An alanine in a loop of the target, a PilZ domain-containing protein from Inhella, sat at the middle of the site, offering both a small side chain and an accessible backbone to an 82-residue helical minibinder. All structures and binding effects described here were computed, and none was measured in an experiment.

Target sequence: MGRSAGAPRPPPPAQNGACSRESHKSMESIALREQRAHDRRPLRTQVELLLPGRPPLPMRTTDISLSGIGLLASANPPMGLRVGLRLRLPNPLSPSGPPTVFELQAVVRHSVFSRSEGAYRIGMQFQQPSDKLLVAIGNYIAG

Starting binder: NWDGYSIEEVIEYFEERMEKLLKDPKRTLQDHADFKGEIQKLVSSKKRIEVYKRLLEKFGPKMTKKERKMLEMALIWAEAAQ

Predicted structure:
């Protein structure tokens, strides 16, 4: 019965004239004031992606701010996906000592493929970050 | 839109396209990203997961490490979104 062998192959979906929408977003957040309020610092370290039912998955970071963190991955996640992260930041009281470890929740806000890095750059927004985490990020950005 | 097609028809289509892609010596990671984009048009998360699993099972040994990692990560994301 329902042997798909007799069914014609579906045609590939037609390519839309895919379009870039970024041209109208230039008015957003170009102000120097907003840049300073959300300063980002490069952060090149390993974090762990924490997903239910899976062992922690090592990932590389690109940058960090008080509101979020940039990650690299070999494929882009769906927008709005909520994930756990285990993040290590320098301890300001012992910069050469072991880093402070934080576990947190974050939501995927954007992603874009980077040809120079051969990977997707993924922007994550922190969800209800602890005061301790915010202090640690602030110290990292200031230093 | 894949409405009206069985999972078997969907899988056969993507397997044929993956086979052709992997035979192309000029293929790039961007080609794989575009291919993944087509899989993401499947509305059903179960169908997306099954397609990724089947492609990895059938073609994983023929992929480069970077290509395989891309599909493996796509499967991880698809399962997390379920």
């Amino acid at each position: 019965m329902g042997r798909s062998a007799g069914a014609p192959r579906p045609p590939p979906p037609a390519q839309n004239g895919a379009c870039s929408r970024e041209s109208h977003k230039s008015m957003e957040s170009i102000a120097l004031r907003e840049q300073r309020a959300h300063d980002r610092r490069p952060l090149r370290t390993q974090v762990e992606l924490l997903l239910p039912g899976r062992p922690p998955l090592p990932m590389r970071t690109t940058d960090i701010s008080l509101s979020g963190i940039g990650l690299l991955a070999s494929a882009n996640p769906p927008m709005g996906l909520r994930v756990g992260l285990r993040l290590r930041l320098p301890n300001p009281l012992s910069p050469s000592g072991p880093p402070t470890v934080f576990e947190l929740q974050a939501v995927v806000r954007h992603s874009v493929f980077s040809r120079s890095e051969g990977a997707y750059r993924i922007g994550m927004q922190f969800q209800q970050p602890s005061d301790k985490l915010l202090v640690a990020i602030g110290n990292y950005i200031a230093g | 839109n894949w409405d009206g097609y069985s999972i078997e028809e969907v899988i056969e289509y993507f397997e044929e396209r993956m086979e052709k892609l992997l035979k192309d010596p000029k293929r790039t990671l961007q080609d794989h990203a575009d291919f993944k984009g087509e899989i993401q048009k499947l509305v059903s998360s179960k169908k997306r997961i099954e397609v990724y699993k089947r492609l990895l099972e059938k073609f994983g040994p023929k992929m480069t490490k970077k290509e395989r990692k891309m599909l493996e990560m796509a499967l991880i994301w698809a399962e997390a979104a379920q």

That alanine was target Ala75. The starting binder met it and the hydrophobic residues around it mainly with helix 4, where binder Glu79 also formed a salt bridge with target Arg54. Each mutant was made from the best design so far, called the baseline, and compared with it.

The first mutant was Asp24→Asn/Met73→Glu/Trp77→Met. Binder Asp24 lay in a loop without steady target contact. On helix 4, Met73 rested against target Leu57 and Ala75, while Trp77 covered target Leu49, Ala75, Asn76, Pro77 and Leu81 and hydrogen-bonded to the Ala75 backbone. Compared with the baseline, this mutant showed a loss of predicted affinity. The pose shifted, with Glu73 lying against target Leu57 and Ser74 and Met77 reaching only target Ala75 and Pro77. Losing a ring and placing a charge near hydrophobic residues may both have hurt, but the swaps were not separated.

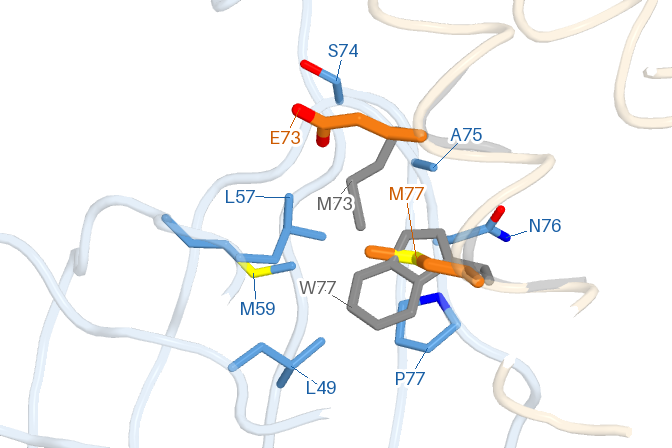
Trp77→Met and Met73→Glu near target Leu57, Ala75 and Pro77, with the old binder laid onto the new pose, old side chains gray, new ones orange and target residues blue. In every panel, a dashed line is a polar contact in that particular model; the discussion ignores those that don't recur across predictions.

Trp2→Phe changed a loop residue near the binder's N terminus that had no steady contact with the target. In simulations of the complex, the mutant was predicted to bind less favorably than the baseline. Phe2 made no steady contact either, although binder Lys36 lost its packing against target Ala75 and a hydrogen bond to target Asn76. Nothing local to the swap explained the loss.

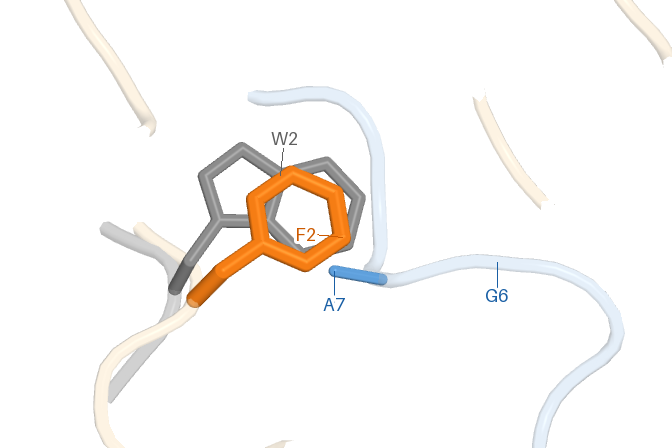
Trp2→Phe near target Gly6 and Ala7, with the old binder laid onto the new pose.

Val43→Lys replaced another binder loop residue that did not engage the target. With the swap in place, predicted binding stayed level. The lysine found no partner on the target, and the starting design remained the baseline.

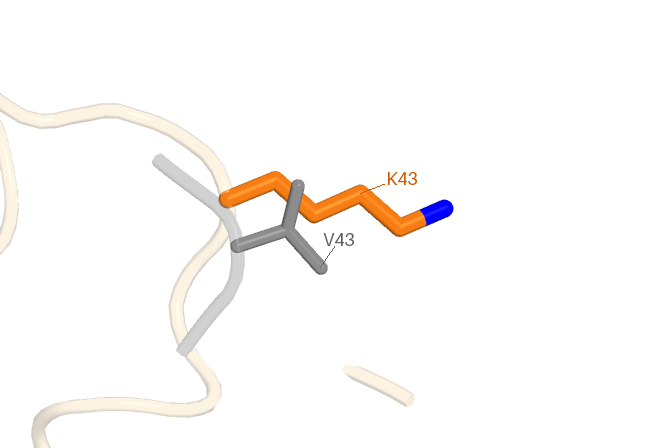
Val43→Lys, with no target residue near enough to be drawn.

Lys36→Ala/Met73→Gln/Trp77→Phe altered the binder residues surrounding target Ala75. Lys36, on helix 2, had touched that alanine and hydrogen-bonded to target Asn76, while Met73 and Trp77 had covered the neighboring hydrophobic patch. When binding was modelled, the result was a gain over the baseline, and all three swaps were carried forward.

In the shifted pose, Ala36 only grazed target Tyr120. Gln73 kept the methionine's contacts and added hydrogen bonds to the backbone of target Ser74 and Ala75, and Phe77 settled among target Leu49, Met59, Ala75 and Pro77. Helix 2 gained contacts too: Leu29 with target Gly118, Ala33 with target Phe113, and Gln40 with the backbone of target Asn76. Binder Ala80 left target Leu51 and Leu81, and binder Lys69 lost a backbone hydrogen bond to target Ser74. A smaller ring and an amide able to pair with the loop backbone plausibly improved the fit, though this mutant alone could not apportion the credit.

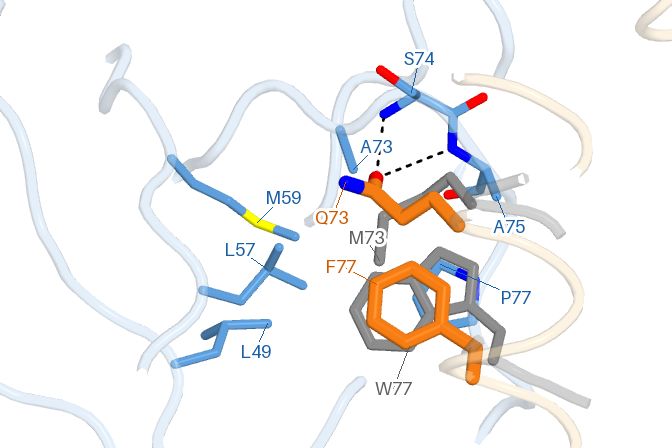
Trp77→Phe and Met73→Gln among target Leu49, Leu57, Met59, Ser74, Ala75 and Pro77.

Gln40→Leu removed the helix 2 amide that hydrogen-bonded to both the backbone and the side chain of target Asn76. The mutant was predicted to bind worse and was dropped. Leu40 lay against target Asn76 and Pro78, and the backbone of binder Ala33 gained a hydrogen bond to target Tyr120. These contacts apparently did not make up for the amide's bonds, which a leucine side chain cannot form.

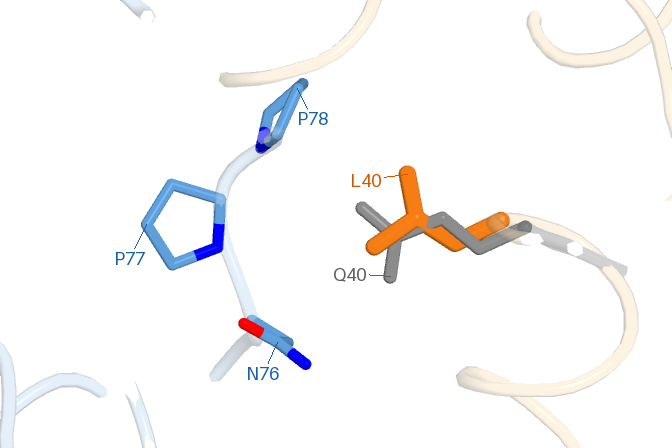
Gln40→Leu beside target Asn76, Pro77 and Pro78.

Ser6→Pro fell in the binder's N-terminal loop, at a position without lasting target contact. Had the swap gone ahead, the baseline would have been matched in predicted binding. Proline restricts the backbone, but here it brought no new contact.

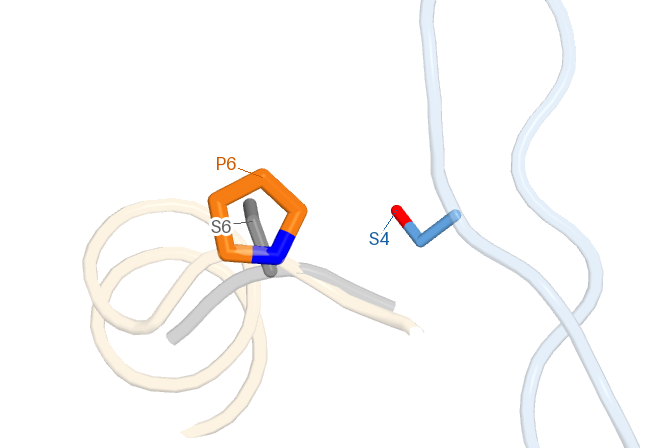
Ser6→Pro near target Ser4.

Glu16→Asp/Leu29→Val/Gln30→His combined a helix 1 position away from the interface with two on helix 2, where Leu29 touched target Gly118 and Gln30 lay against target Phe113 and Arg115. Relative to the baseline, the mutant showed no appreciable change in computed affinity. Asp16 stayed out of contact, Val29 added target Phe113, and His30 kept the glutamine's packing and hydrogen-bonded to target Arg115. This edge of the site seemed tolerant, but the added contacts earned nothing and the swaps were left behind.

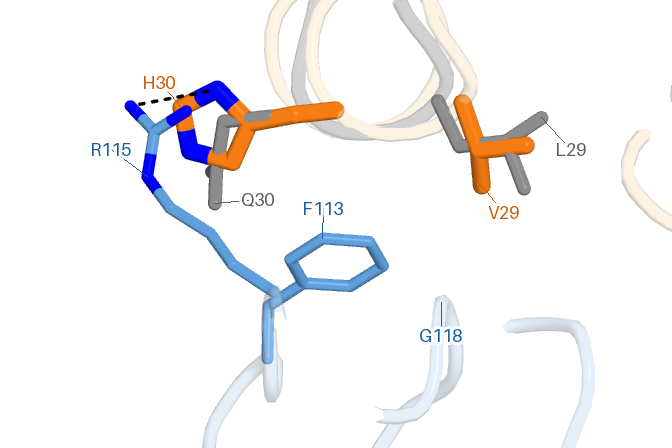
Gln30→His and Leu29→Val with target Phe113, Arg115 and Gly118.

Gln73→Leu replaced the helix 4 residue that touched target Leu57 and bonded to the backbone of target Ser74 and Ala75. In the simulated complex, the mutant was computed to bind far less favorably than the baseline. Leu73 sat against target Met59, Ser74 and Ala75 without those bonds. Binder Gln40 also lost a hydrogen bond to target Asn76, and binder Lys69 left target Ser74, although helix 2 picked up contacts with target Tyr120 and Pro78. The leucine probably covered polar backbone groups without satisfying them.

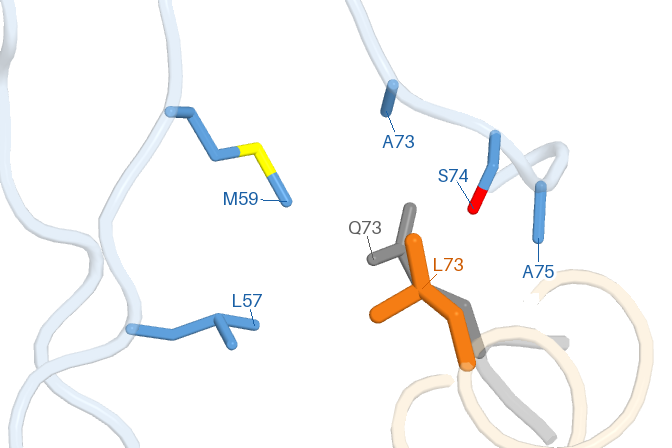
Gln73→Leu beside target Leu57, Met59, Ser74 and Ala75.

Phe77→Tyr added a hydroxyl to the binder ring that nestled among target Leu49, Met59, Ala75 and Pro77. With it in place, predicted binding fell sharply. The complex could not be modelled reliably, so the new contacts were unknown. One likely explanation was that the ring's tip faced a snug, nonpolar space with no partner for a hydroxyl.

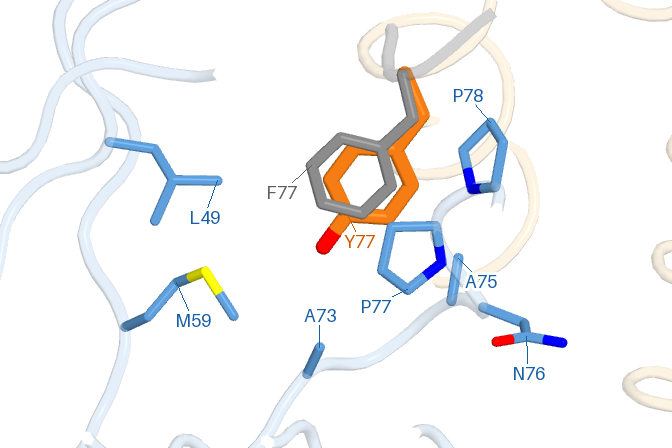
Phe77→Tyr with target Leu49, Met59, Ala75 and Pro77.

Gln40→Tyr put an aromatic ring on helix 2 in place of the amide bonded to target Asn76. Its modelled binding showed a large loss relative to the baseline. Tyr40 touched only target Pro78, and the pose moved, bringing binder Ala33 against target Tyr120 and binder Phe77 against target Ala73 and Asn76. As with leucine, the hydrogen bonds were gone, and the ring's bulk may have added to the cost by displacing the binder.

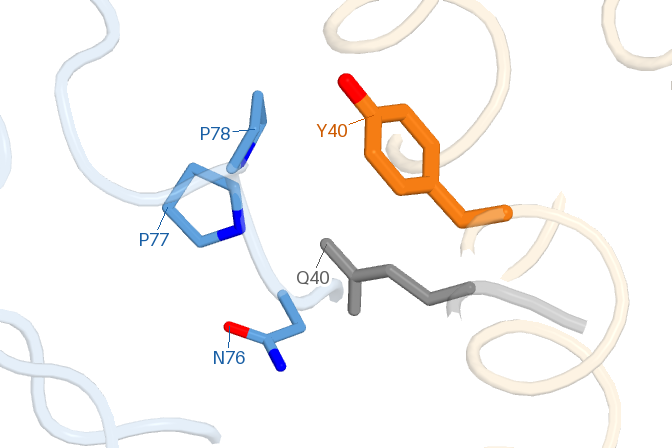
Gln40→Tyr beside target Asn76, Pro77 and Pro78.

Asp34→Glu/Glu38→Asp/Phe77→Lys exchanged two helix 2 acids that had no steady target contact, along with the ring seated by target Leu49 and Met59. The mutant was dropped, as it was predicted to bind far worse. No dependable pose emerged. Burying a lysine's charge in the hydrophobic patch was the most plausible cause, although that swap was not tested alone.

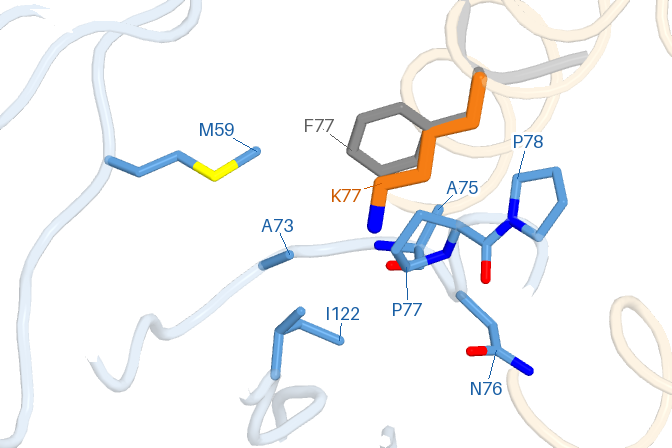
Phe77→Lys near target Met59, Ala75, Pro77 and Ile122, with the mutant laid onto the earlier design's pose.

Glu12→Val changed a helix 1 residue that made no regular contact with the target. Adopting it would have left the baseline's predicted binding about equalled. Val12 brushed target Arg9 and binder Tyr5 met target Pro10, but such contacts with the target's proline-rich N-terminal stretch seemed to be worth little, and the baseline stood.

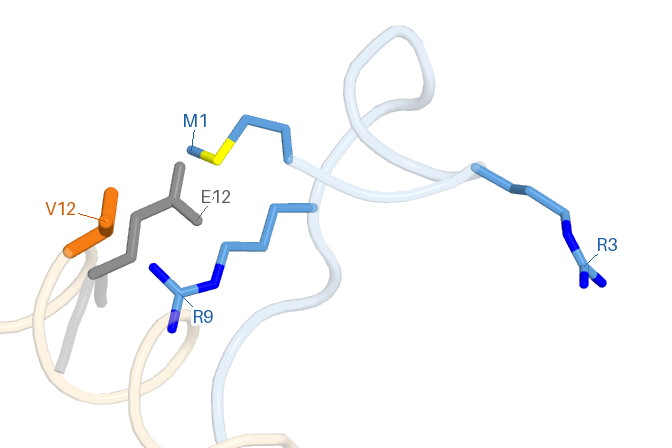
Glu12→Val near target Met1, Arg3 and Arg9.

Leu71→Ala shortened a helix 4 side chain with no steady target contact. In comparison to the baseline, the binder carrying it showed a gain in predicted affinity, and it became the new baseline. Ala71 did not engage the target either, but the pose shifted. Direct contacts did not explain the gain; the smaller residue may have let the binder's helices settle differently.

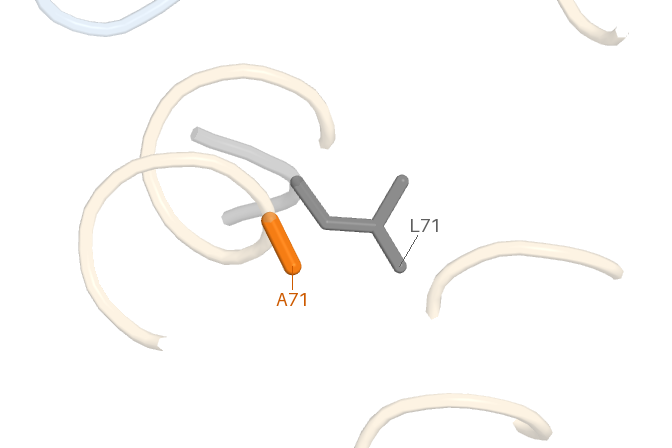
Leu71→Ala, with no target residue close enough to appear.

Trp2→Asp/Ala74→Pro/Ala81→Leu involved binder residues with only glancing contacts: Trp2 in the loop with target Arg9 and, on helix 4, Ala74 with target Ala75 and Ala81 with target Pro78 and Leu81. In simulations, the mutant was predicted to bind much less favorably than the baseline. It could not be placed on the target with confidence. Proline may have distorted the helix between binder Gln73 and Phe77, but the other swaps could also have contributed.

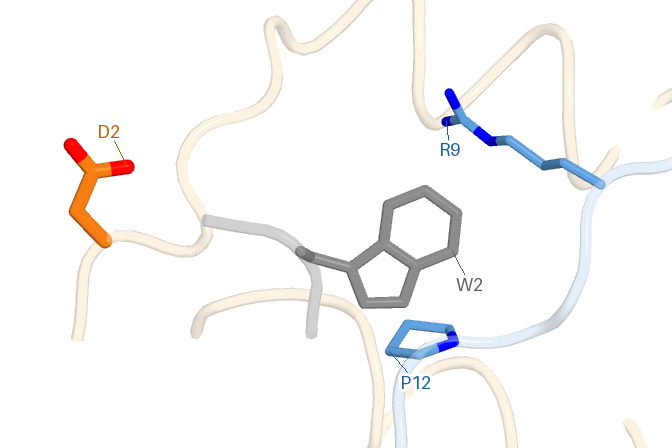
Trp2→Asp near target Arg9 and Pro12, with the mutant laid onto the earlier design's pose.

Lys69→Glu reversed the charge of a helix 4 residue that leaned on target Ser74. With glutamate there, computed binding held level. The pose shifted, and Glu69 kept the contact while adding a hydrogen bond to the serine. A neutral partner presumably cared little about the sign of the charge, and the swap was not retained.

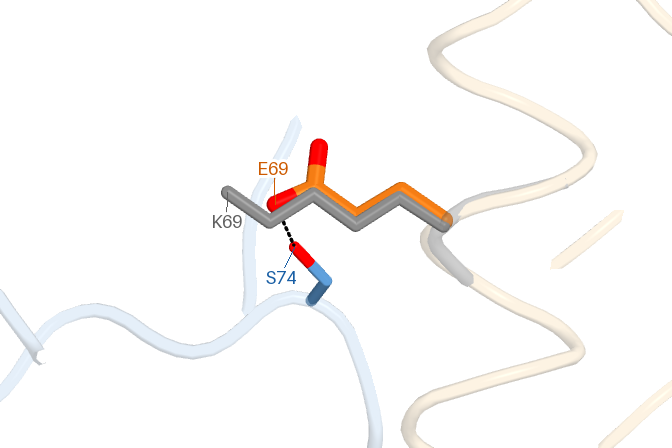
Lys69→Glu beside target Ser74.

Gly4→Asp/Lys65→Pro/Lys69→Glu joined the same reversal beside target Ser74 to swaps at two binder positions outside the interface, Gly4 in a loop and Lys65 early in helix 4. Its modelled binding came out at parity with the baseline, which stayed in place. Asp4 and Pro65 made no steady contact, while binder Glu69 and Lys66 both hydrogen-bonded to target Ser74. Those bonds may simply have replaced bonds to water.

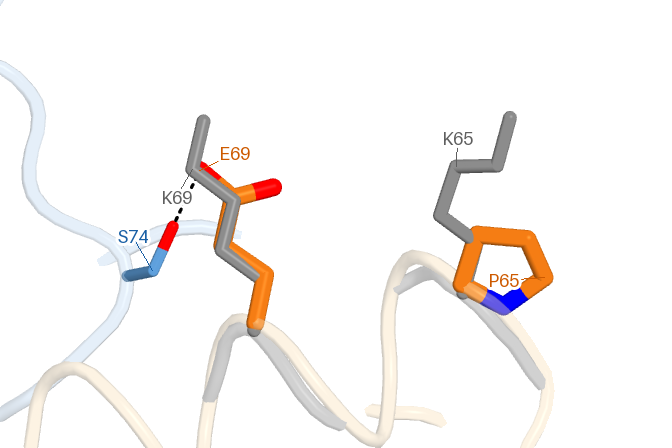
Lys69→Glu and Lys65→Pro with target Ser74.

Glu50→Ala removed a charge from helix 3, away from the target. The mutant offered no predicted gain and no loss, and was set aside. The alanine was likewise out of reach of the target, which probably accounted for the result.

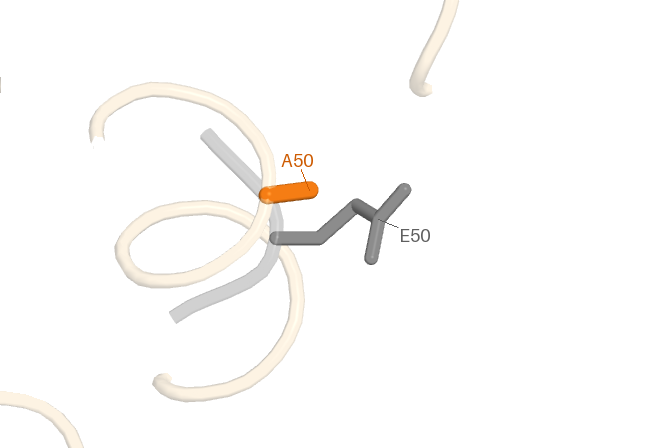
Glu50→Ala, with no target residue within drawing range.

Lys41→Ala trimmed a helix 2 residue that skimmed target Pro12 and Pro13. Had it been adopted, the mutant would have been expected to bind about as well as the baseline. Ala41 had no steady contact, and binder Gln40 lost its hydrogen bond to the backbone of target Asn76. That bond alone therefore seemed dispensable, even though replacing the glutamine had been costly.

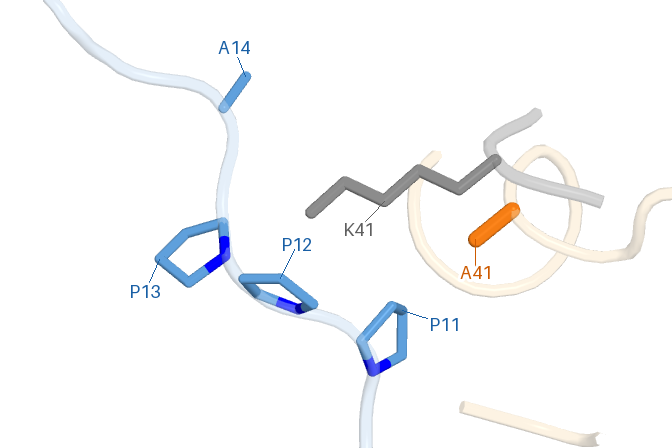
Lys41→Ala near target Pro11, Pro12, Pro13 and Ala14.

Phe77→Trp restored the binder's original residue where phenylalanine now touched target Leu49, Leu57, Met59, Ala75, Asn76 and Pro77. Against the baseline, the mutant showed a loss of predicted affinity. Trp77 regained target Leu81 and the hydrogen bond to the target's Ala75 backbone, but gave up target Leu57 and Met59. Binder Gln73 lost target Leu57 and its bond to the target's Ser74 backbone, and binder Gln30 left target Arg115. This single swap showed that the models preferred phenylalanine here, probably because the larger ring sat differently and unsettled its neighbors.

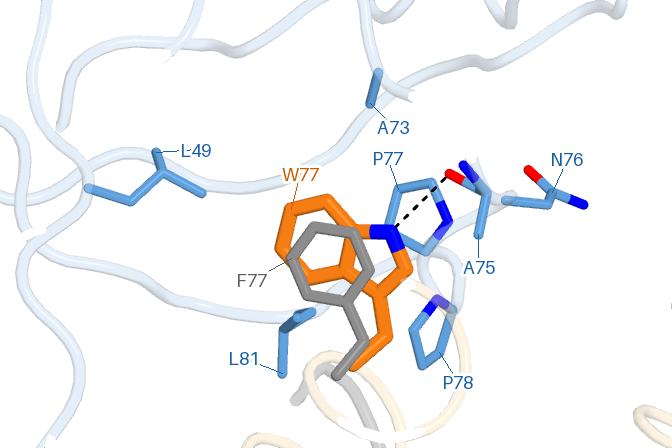
Phe77→Trp among target Leu49, Ala75, Asn76, Pro77 and Leu81.

The best design overall carried Lys36→Ala/Leu71→Ala/Met73→Gln/Trp77→Phe. It was predicted to bind better than the starting binder, and its interface was modelled with confidence.

Final binder: NWDGYSIEEVIEYFEERMEKLLKDPKRTLQDHADFAGEIQKLVSSKKRIEVYKRLLEKFGPKMTKKERKMAEQALIFAEAAQ

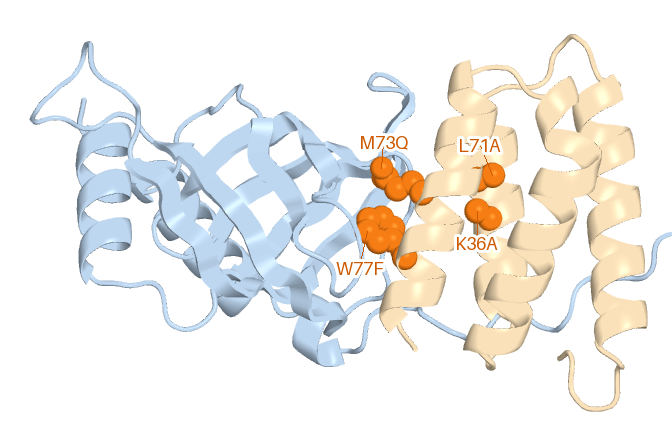
The whole final complex, with the target pale blue, the binder pale orange and the side chains that differ from the start as orange spheres.

The predictions favored a binder that filled the target's hydrophobic patch and hydrogen-bonded to the loop beside it. Binder position 77 did best with phenylalanine, set against target Leu49, Leu57, Met59 and Pro77. Positions 73 and 40 did best with glutamine, the former pairing with the backbone of target Ser74 and Ala75 and the latter with target Asn76. Alanine was preferred to leucine at binder position 71, outside the interface. Around this core, helix 2 lay against target Phe113, Arg115 and Gly118, while binder Ile76 and Glu79, neither of them varied, engaged target Arg54.

The models disfavored a larger or more polar side chain at binder position 77 and a leucine at 73, as well as leucine or tyrosine at 40. A proline in the middle of helix 4 was suspect, though never tested alone. Extra hydrogen bonds at the rim, to target Arg115 or the side chain of target Ser74, brought no predicted benefit.